User: The target is Enoyl-CoA delta isomerase 2, peroxisomal-like, from Mesangiospermae.

Target sequence: MCTLEKCGNIFLLTLVGDDEHRLNPSLIGEIRSSLSQVRAQAKHGLVLVTTEQGKFFSNRFGLAWAESAGSSGFLHRLQHMGDGLKAIMVDLLSLPMPTMAAVSGHAAAAGFMLALTHDYVLMRKDRGSST

Starting minibinder: MIIIDPDDDGEDDGEELLRRLRELLPYHPPEDLREELVDQAIEIFFQFILGEISEEEAEKKMAVVFKLMHVVREEHREELS

A model of the two together, with the target as the first chain:
């Protein structure tokens, strides 16, 4: 899950609740709701910082939901989560303020795409290995 | 701390690719072009996880697309100001 706080000129979006922050429909929906709130309150001089509490900034799609649809529904559910990530990326790219991903944990697959969509990415060097 | 700048290793120039894209597409509002680039990123990612392209090929294509996204975003912000 995620939380949104405004600290002075900073909207702080924090991924919380577990160590992995897999991009499943629930988390995707919460991120989009938070970005909608940021957009509604946007003013000159504000910035968005996205960060995490846990082992991962974000760790790929939540494939368990796609797998639960069986072989005939798997691709459809995967595409549904892709549409959600697209919406998040468009929301971030359209925000009229600078955005930063402060990554202290790992970011993998779709989670890495989420981080790279921000204008700036602050990342620890020992977490930048390619695996 | 490292700030990752989406720059290429000398193979592609994102501004040149954006210029060529605009010449092929007679007119797109910035939000249409932005969504098209995000669609491309998602498609490259799915081609990779479905095994249709290699990791190396996906990384090269993805780097170009993200570079273009940020070029378009900077132009869009200037237009809104």
């Amino acid at each position: 899950m995620c939380t949104l706080e405004k600290c002075g000129n900073i909207f702080l979006l924090t991924l919380v609740g577990d160590d992995e922050h897999r991009l499943n429909p629930s988390l995707i929906g919460e991120i989009r709701s938070s970005l909608s709130q940021v957009r509604a309150q946007a003013k000159h001089g504000l910035v968005l910082v996205t960060t995490e509490q846990g082992k991962f900034f974000s760790n790929r799609f939540g494939l368990a939901w796609a797998e639960s649809a069986g072989s005939s529904g798997f691709l459809h559910r995967l595409q549904h989560m892709g549409d959600g990530l697209k919406a998040i990326m468009v929301d971030l790219l359209s925000l009229p303020m600078p955005t930063m991903a402060a990554v202290s944990g790992h970011a993998a697959a779709a989670g890495f795409m989420l981080a790279l969509t921000h204008d700036y990415v602050l990342m620890r060097k020992d977490r930048g290995s390619s695996t | 701390m490292i700030i990752i700048d989406p720059d290429d290793d000398g193979e592609d120039d994102g501004e040149e690719l954006l210029r060529r894209l605009r010449e092929l597409l007679p007119y797109h509002p910035p939000e249409d072009l932005r969504e098209e680039l995000v669609d491309q990123a998602i498609e490259i990612f799915f081609q990779f996880i479905l095994g249709e392209i290699s990791e190396e090929e996906a990384e090269k294509k993805m780097a170009v697309v993200f570079k273009l996204m940020h070029v378009v975003r900077e132009e869009h912000r200037e237009e809104l100001s």

Advisor: All structures and binding changes here are computed predictions, not measurements.

User: Binder F46 rests against target F61, L78, Q79 and G82. Binder R73 hydrogen-bonds to the target backbone at L92, L93, L95 and M97 and forms a salt bridge with D119. Would F46T+R73F be expected to raise or lower binding?

Advisor: Lower it, most likely. The binder cannot be placed reliably. Threonine offers less packing surface and phenylalanine lacks arginine's charge and hydrogen bonds, so either replacement could be responsible.

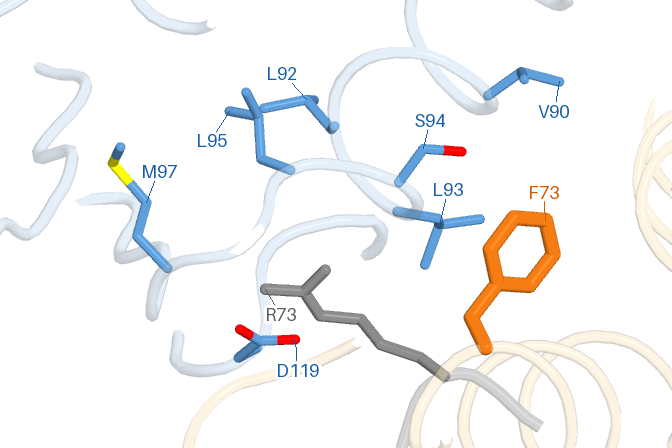
R73F, with the old side chain gray, the new one orange, and target residues including L93, M97 and D119 blue. These views use one predicted model apiece and draw its polar contacts as dashes; the text follows the consensus of the predictions, so the two can differ.

User: Binder M69 lies against target M89 and L93. Weaker or stronger with M69A?

Advisor: Stronger, by prediction, making this the best design so far. Alanine only grazes target L93. Methionine may crowd this spot, with a smaller residue letting the helix settle more comfortably.

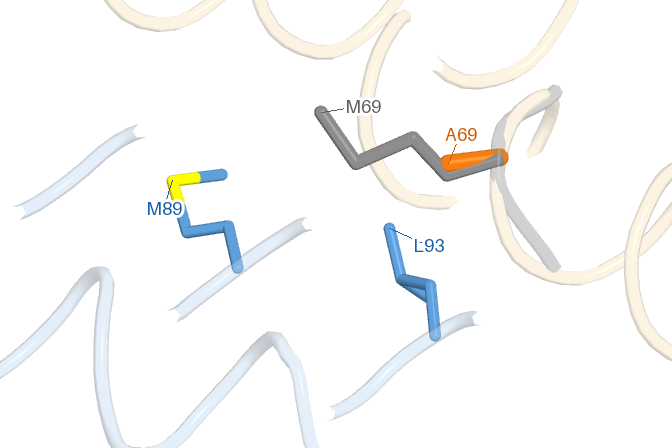
M69A beside target M89 and L93.

User: Binder E78 brushes target S94 and P96. Say we add E78D: gain, loss or no real change?

Advisor: No real change is predicted, so E78 stays. Aspartate keeps the charge and a faint contact with target P96, which probably suffices at this peripheral position.

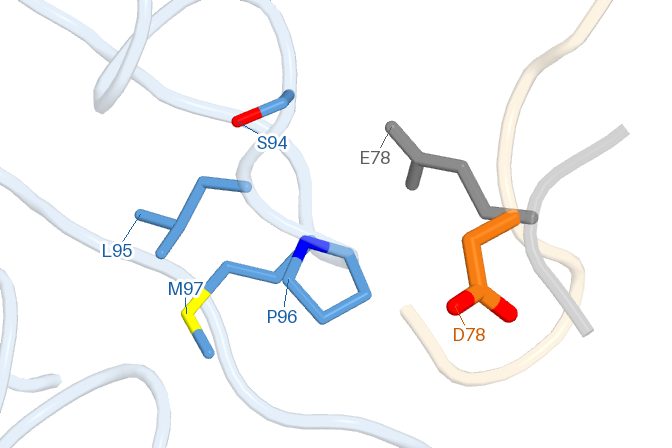
E78D near target S94, L95, P96 and M97.

User: Binder H70 touches target T117 and hydrogen-bonds to the backbone of L116, T117 and H118. Should H70I raise or lower binding?

Advisor: Lower it sharply, the prediction says, with no dependable bound arrangement. Isoleucine's side chain cannot hydrogen-bond, so it probably leaves those backbone groups without a partner.

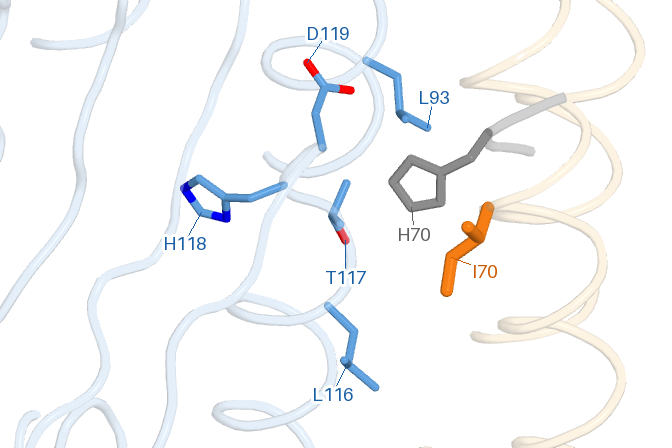
H70I beside target L116, T117 and H118.

User: Binder V38 sits against target K86, M89 and V90, while binder E78 skims target S94 and P96. Weaker or stronger with V38A+E78K?

Advisor: Weaker, as modelled. A38 retains only target M89, and K78 has no lasting contact. Binder I42 and A69 gain packing on target G82 and L93 respectively, but binder L80 loses target P96. Reduced packing at position 38 is a plausible cause, though the charge reversal may contribute.

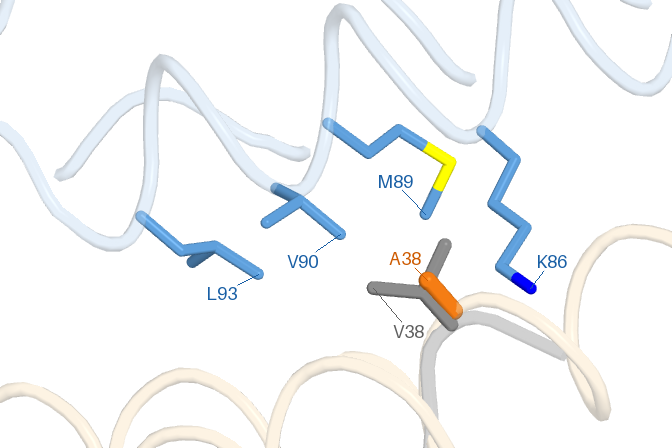
V38A facing target K86, M89, V90 and L93.

User: Binder I49 contacts target L78, and binder L80 contacts target K43 and P96. Gain, loss or no real change from I49M+L80Q?

Advisor: A predicted loss, with the binder's placement uncertain. Flexible methionine and polar glutamine may loosen hydrophobic contacts at opposite ends of the interface.

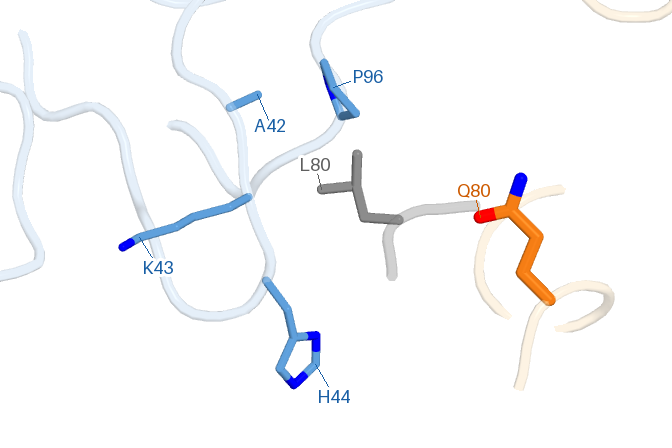
L80Q, overlaid on the earlier design's pose, near target K43 and P96.

User: Binder A41 lightly touches target M89 and M113, and binder F45 nestles among target F61, A109, A110 and M113. Would A41V+F45W raise or lower binding?

Advisor: Most likely lower it a great deal; no convincing complex is predicted. Tryptophan may be too large for the hollow that phenylalanine fills, but this round cannot separate that from the added bulk of valine.

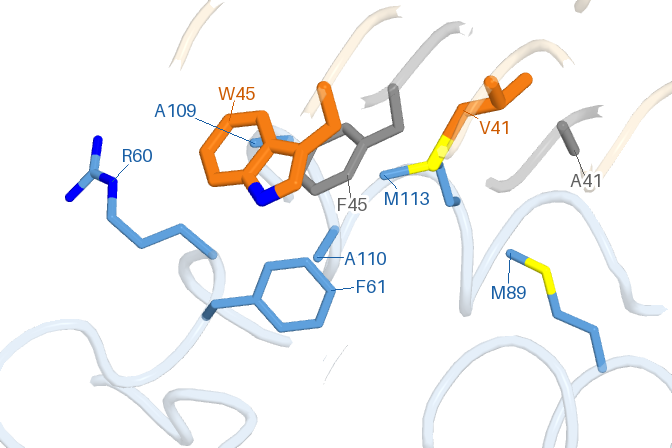
A41V+F45W among target F61, M89, A109, A110 and M113.

User: Binder A69 just reaches target L93, and binder L80 leans on target K43 and P96. Weaker or stronger with A69K+L80K?

Advisor: Much weaker in the prediction, which finds no settled placement. K69 would bring a long, charged chain to a hydrophobic patch, while K80 may be repelled by target K43.

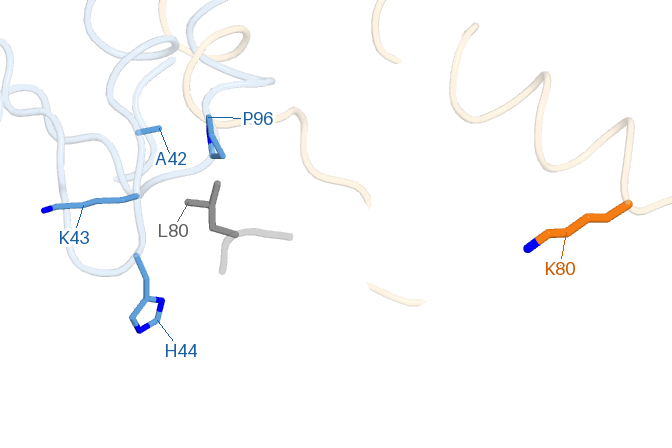
L80K, superimposed on the earlier design's pose, beside target K43 and P96.

User: Say we try V38A+A69V, changing the binder's contact with target K86, M89 and V90 and its light touch on L93. Gain, loss or no real change?

Advisor: A large computed loss, without a trustworthy structure. Alanine probably gives up useful packing at 38, while branched valine may crowd 69. Both designs containing V38A fare worse, though neither tests it alone.

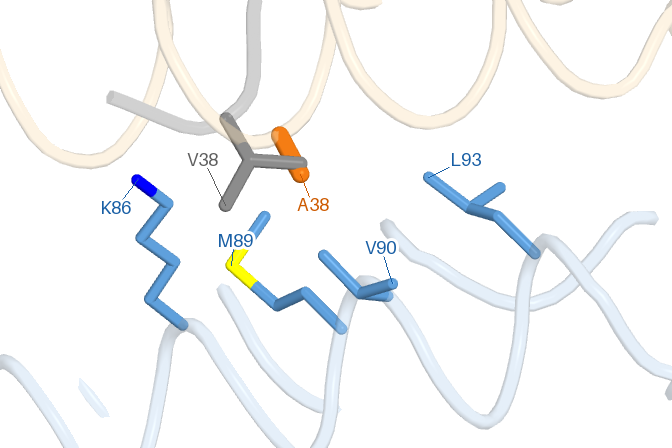
V38A next to target K86, M89, V90 and L93.

User: Binder D39 forms a salt bridge with target K86, and binder F46 meets target L78, Q79 and G82. Would D39R+F46Y raise or lower binding?

Advisor: It is expected to lower it greatly, and the new contacts are unclear. Arginine would turn attraction to target K86 into repulsion, and tyrosine's hydroxyl may be hard to accommodate against the target helix.

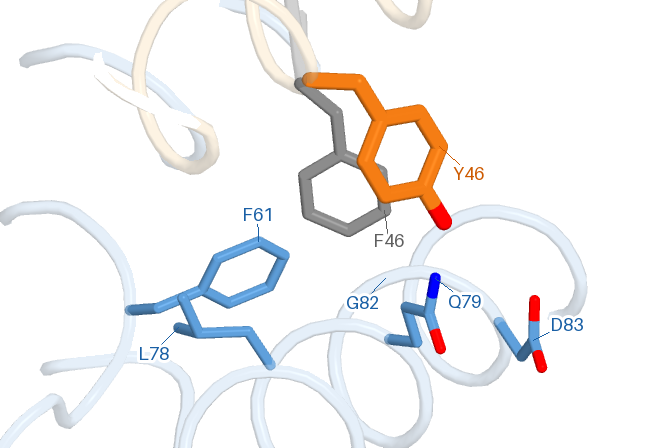
F46Y near target F61, L78, Q79 and G82.

User: Binder I42 presses on target L85 and K86, and binder F45 on target F61, A109, A110 and M113. Weaker or stronger with I42V+F45V?

Advisor: Far weaker, by prediction, with no well-defined complex. Both side chains shrink, probably leaving the hydrophobic centre underfilled. Valine is also a relatively poor helix former.

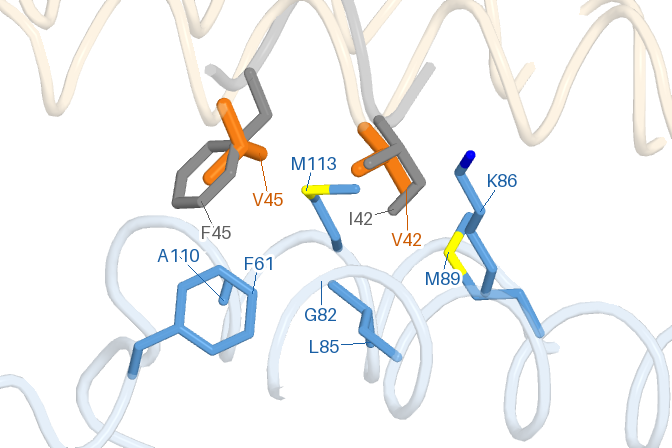
I42V+F45V among target F61, L85, K86, A110 and M113.

User: Binder A41 grazes target M89 and M113, while binder L80 rests on target K43 and P96. Gain, loss or no real change with A41P+L80F?

Advisor: A heavy predicted loss, and no reliable binding geometry. Proline removes a backbone hydrogen bond and may distort the binder's second helix, which carries much of the interface. Phenylalanine's share is unknown.

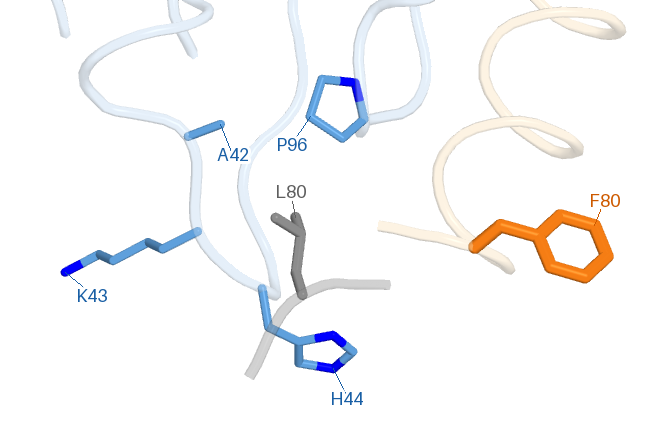
L80F, placed on the earlier design's pose, near target K43 and P96.

User: Binder R73 bonds to the target backbone at L93, L95 and M97 and pairs with D119. Would R73Q alone raise or lower binding?

Advisor: Lower it steeply, according to the prediction, leaving the binder's position in doubt. Glutamine is shorter and neutral, so it probably cannot span those backbone carbonyls, and it cannot form the salt bridge.

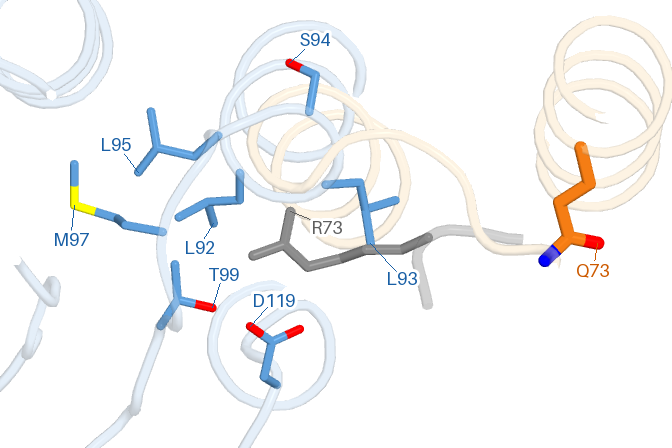
R73Q, overlaid on the earlier design's pose, beside target L93, L95, M97 and D119.

User: Binder L17, in the first helix, and H76, in the third, make no consistent target contact. Weaker or stronger with L17A+H76Y?

Advisor: Stronger, as computed, and both join M69A in the best design so far. Neither new residue holds a steady target contact in this round, so the contacts do not explain the gain.

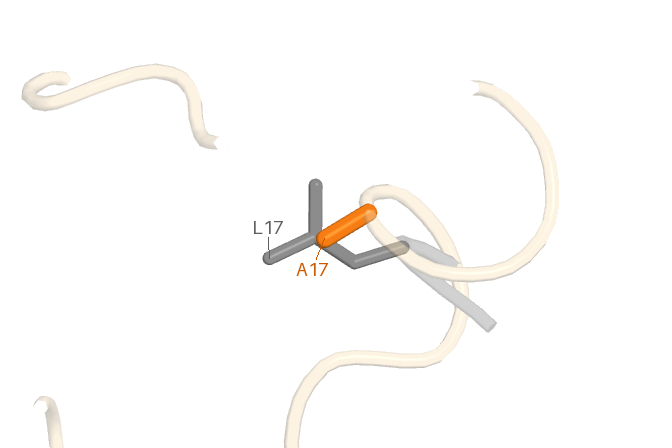
L17A, with no target residue close enough to be drawn.

User: Binder R73 reaches the target backbone at L92, L93, L95 and M97, as well as D119. Say we introduce R73E: gain, loss or no real change?

Advisor: A severe loss is predicted, with no credible docked arrangement. Glutamate cannot donate hydrogen bonds to the carbonyls and probably repels target D119.

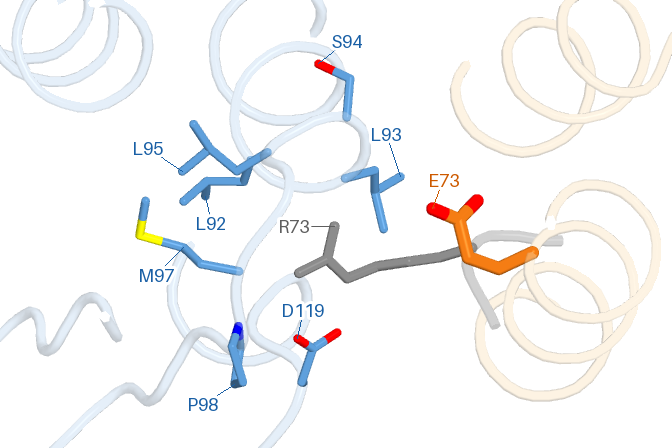
R73E facing target L92, L93, L95, M97 and D119.

User: Binder L50 only skims target F74. Would L50I be expected to raise or lower binding?

Advisor: Neither; predicted binding is about the same, so L50 stays. Isoleucine loses that faint contact, suggesting it contributes little.

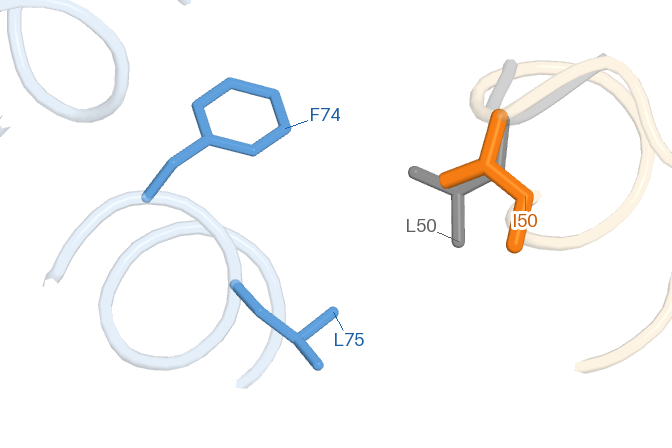
L50I near target F74 and L75.

User: Binder E35 now forms a salt bridge with target K86, and binder F46 touches target F61, L78 and G82. Weaker or stronger with E35F+F46Y?

Advisor: Weaker, the prediction suggests. F35 trades the salt bridge for packing on target V90, and Y46 keeps target L78 and G82 but loses F61. Binder D39 also stops packing against target K86. A looser hold on that lysine or a poorer aromatic fit could explain it.

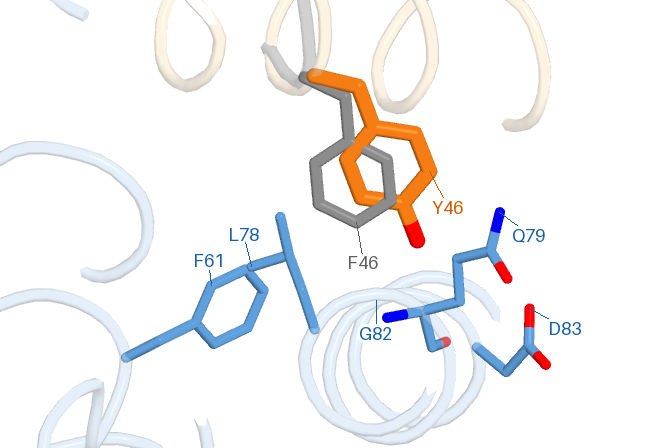
F46Y beside target F61, L78 and G82.

User: Binder R34 lies across target V90, L93 and S94, and binder A41 brushes target M89 and M113. Gain, loss or no real change from R34I+A41I?

Advisor: A large predicted gain, and both enter the best design so far. I34 sits against target L93, I41 packs against target M89, and binder R77 picks up target P98. Isoleucine plausibly suits this hydrophobic surface better than charged arginine or small alanine, though neither replacement is isolated. Room for isoleucine at 41 also points toward tryptophan as the problem in A41V+F45W.

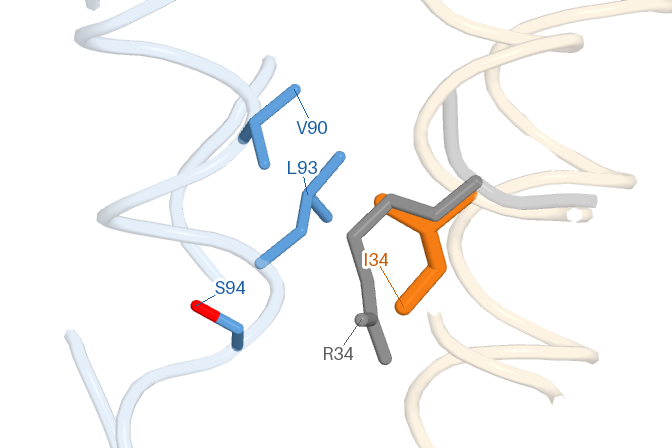
R34I beside target V90, L93 and S94.

User: Binder I42 contacts target L85 and K86, and binder R73 still holds target D119 and the backbone at L92, L93, L95 and M97. Would I42L+R73Q raise or lower binding?

Advisor: Lower it substantially, as modelled. L42 keeps the same partners. Q73 still touches target L93 and hydrogen-bonds to its backbone and to D119, but loses the salt bridge and the other backbone bonds. Binder R77 takes up the target backbone at L95 and M97 while leaving P98, and binder F46 loses target Q79. R73Q is the likelier cause, given its effect alone.

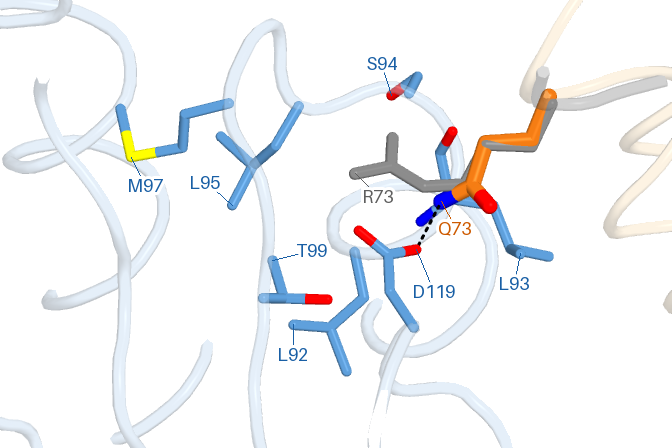
R73Q among target L92, L93, L95, M97 and D119.

User: Which design comes out best overall?

Advisor: The one carrying L17A+R34I+A41I+M69A+H76Y. It is predicted to bind far better than the start, with a confidently modelled interface in which binder Y76 also rests on target S94.

Final sequence: MIIIDPDDDGEDDGEEALRRLRELLPYHPPEDLIEELVDQIIEIFFQFILGEISEEEAEKKMAVVFKLAHVVREEYREELS

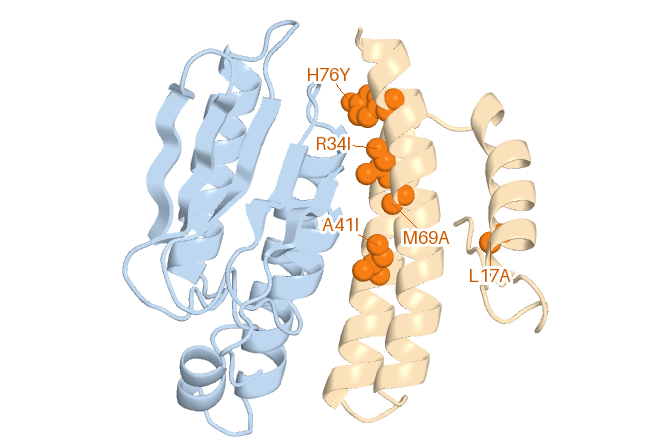
The whole final complex, with the target pale blue, the binder pale orange and side chains that differ from the start as orange spheres.

User: What does this target want from a binder?

Advisor: The predictions favor a closely fitted hydrophobic face with polar anchors. Binder I34, V38, I41 and I42 cover the target helix from L85 to L93. Binder F45 fills the hollow by target F61, A110 and M113, binder F46 and I49 cover target L78, and binder L80 meets target P96. Binder M62 and F66, both untested, pack around target M113. Position 69 does best with alanine among the residues tried.

The clearest preferences are for binder R73, which links target backbone carbonyls and D119, and binder H70, which bonds to the target backbone at L116. Binder R77 also pairs with target D119, while the acidic binder residues E35 and D39 pair with target K86.

The predictions argue against replacing binder R73 or H70. Less certainly, since these replacements come in pairs, they disfavor shrinking binder V38 or I42, resizing F45, making positions 46 or 80 more polar, removing the acids at 35 and 39, and placing lysine or valine at 69 or proline at 41.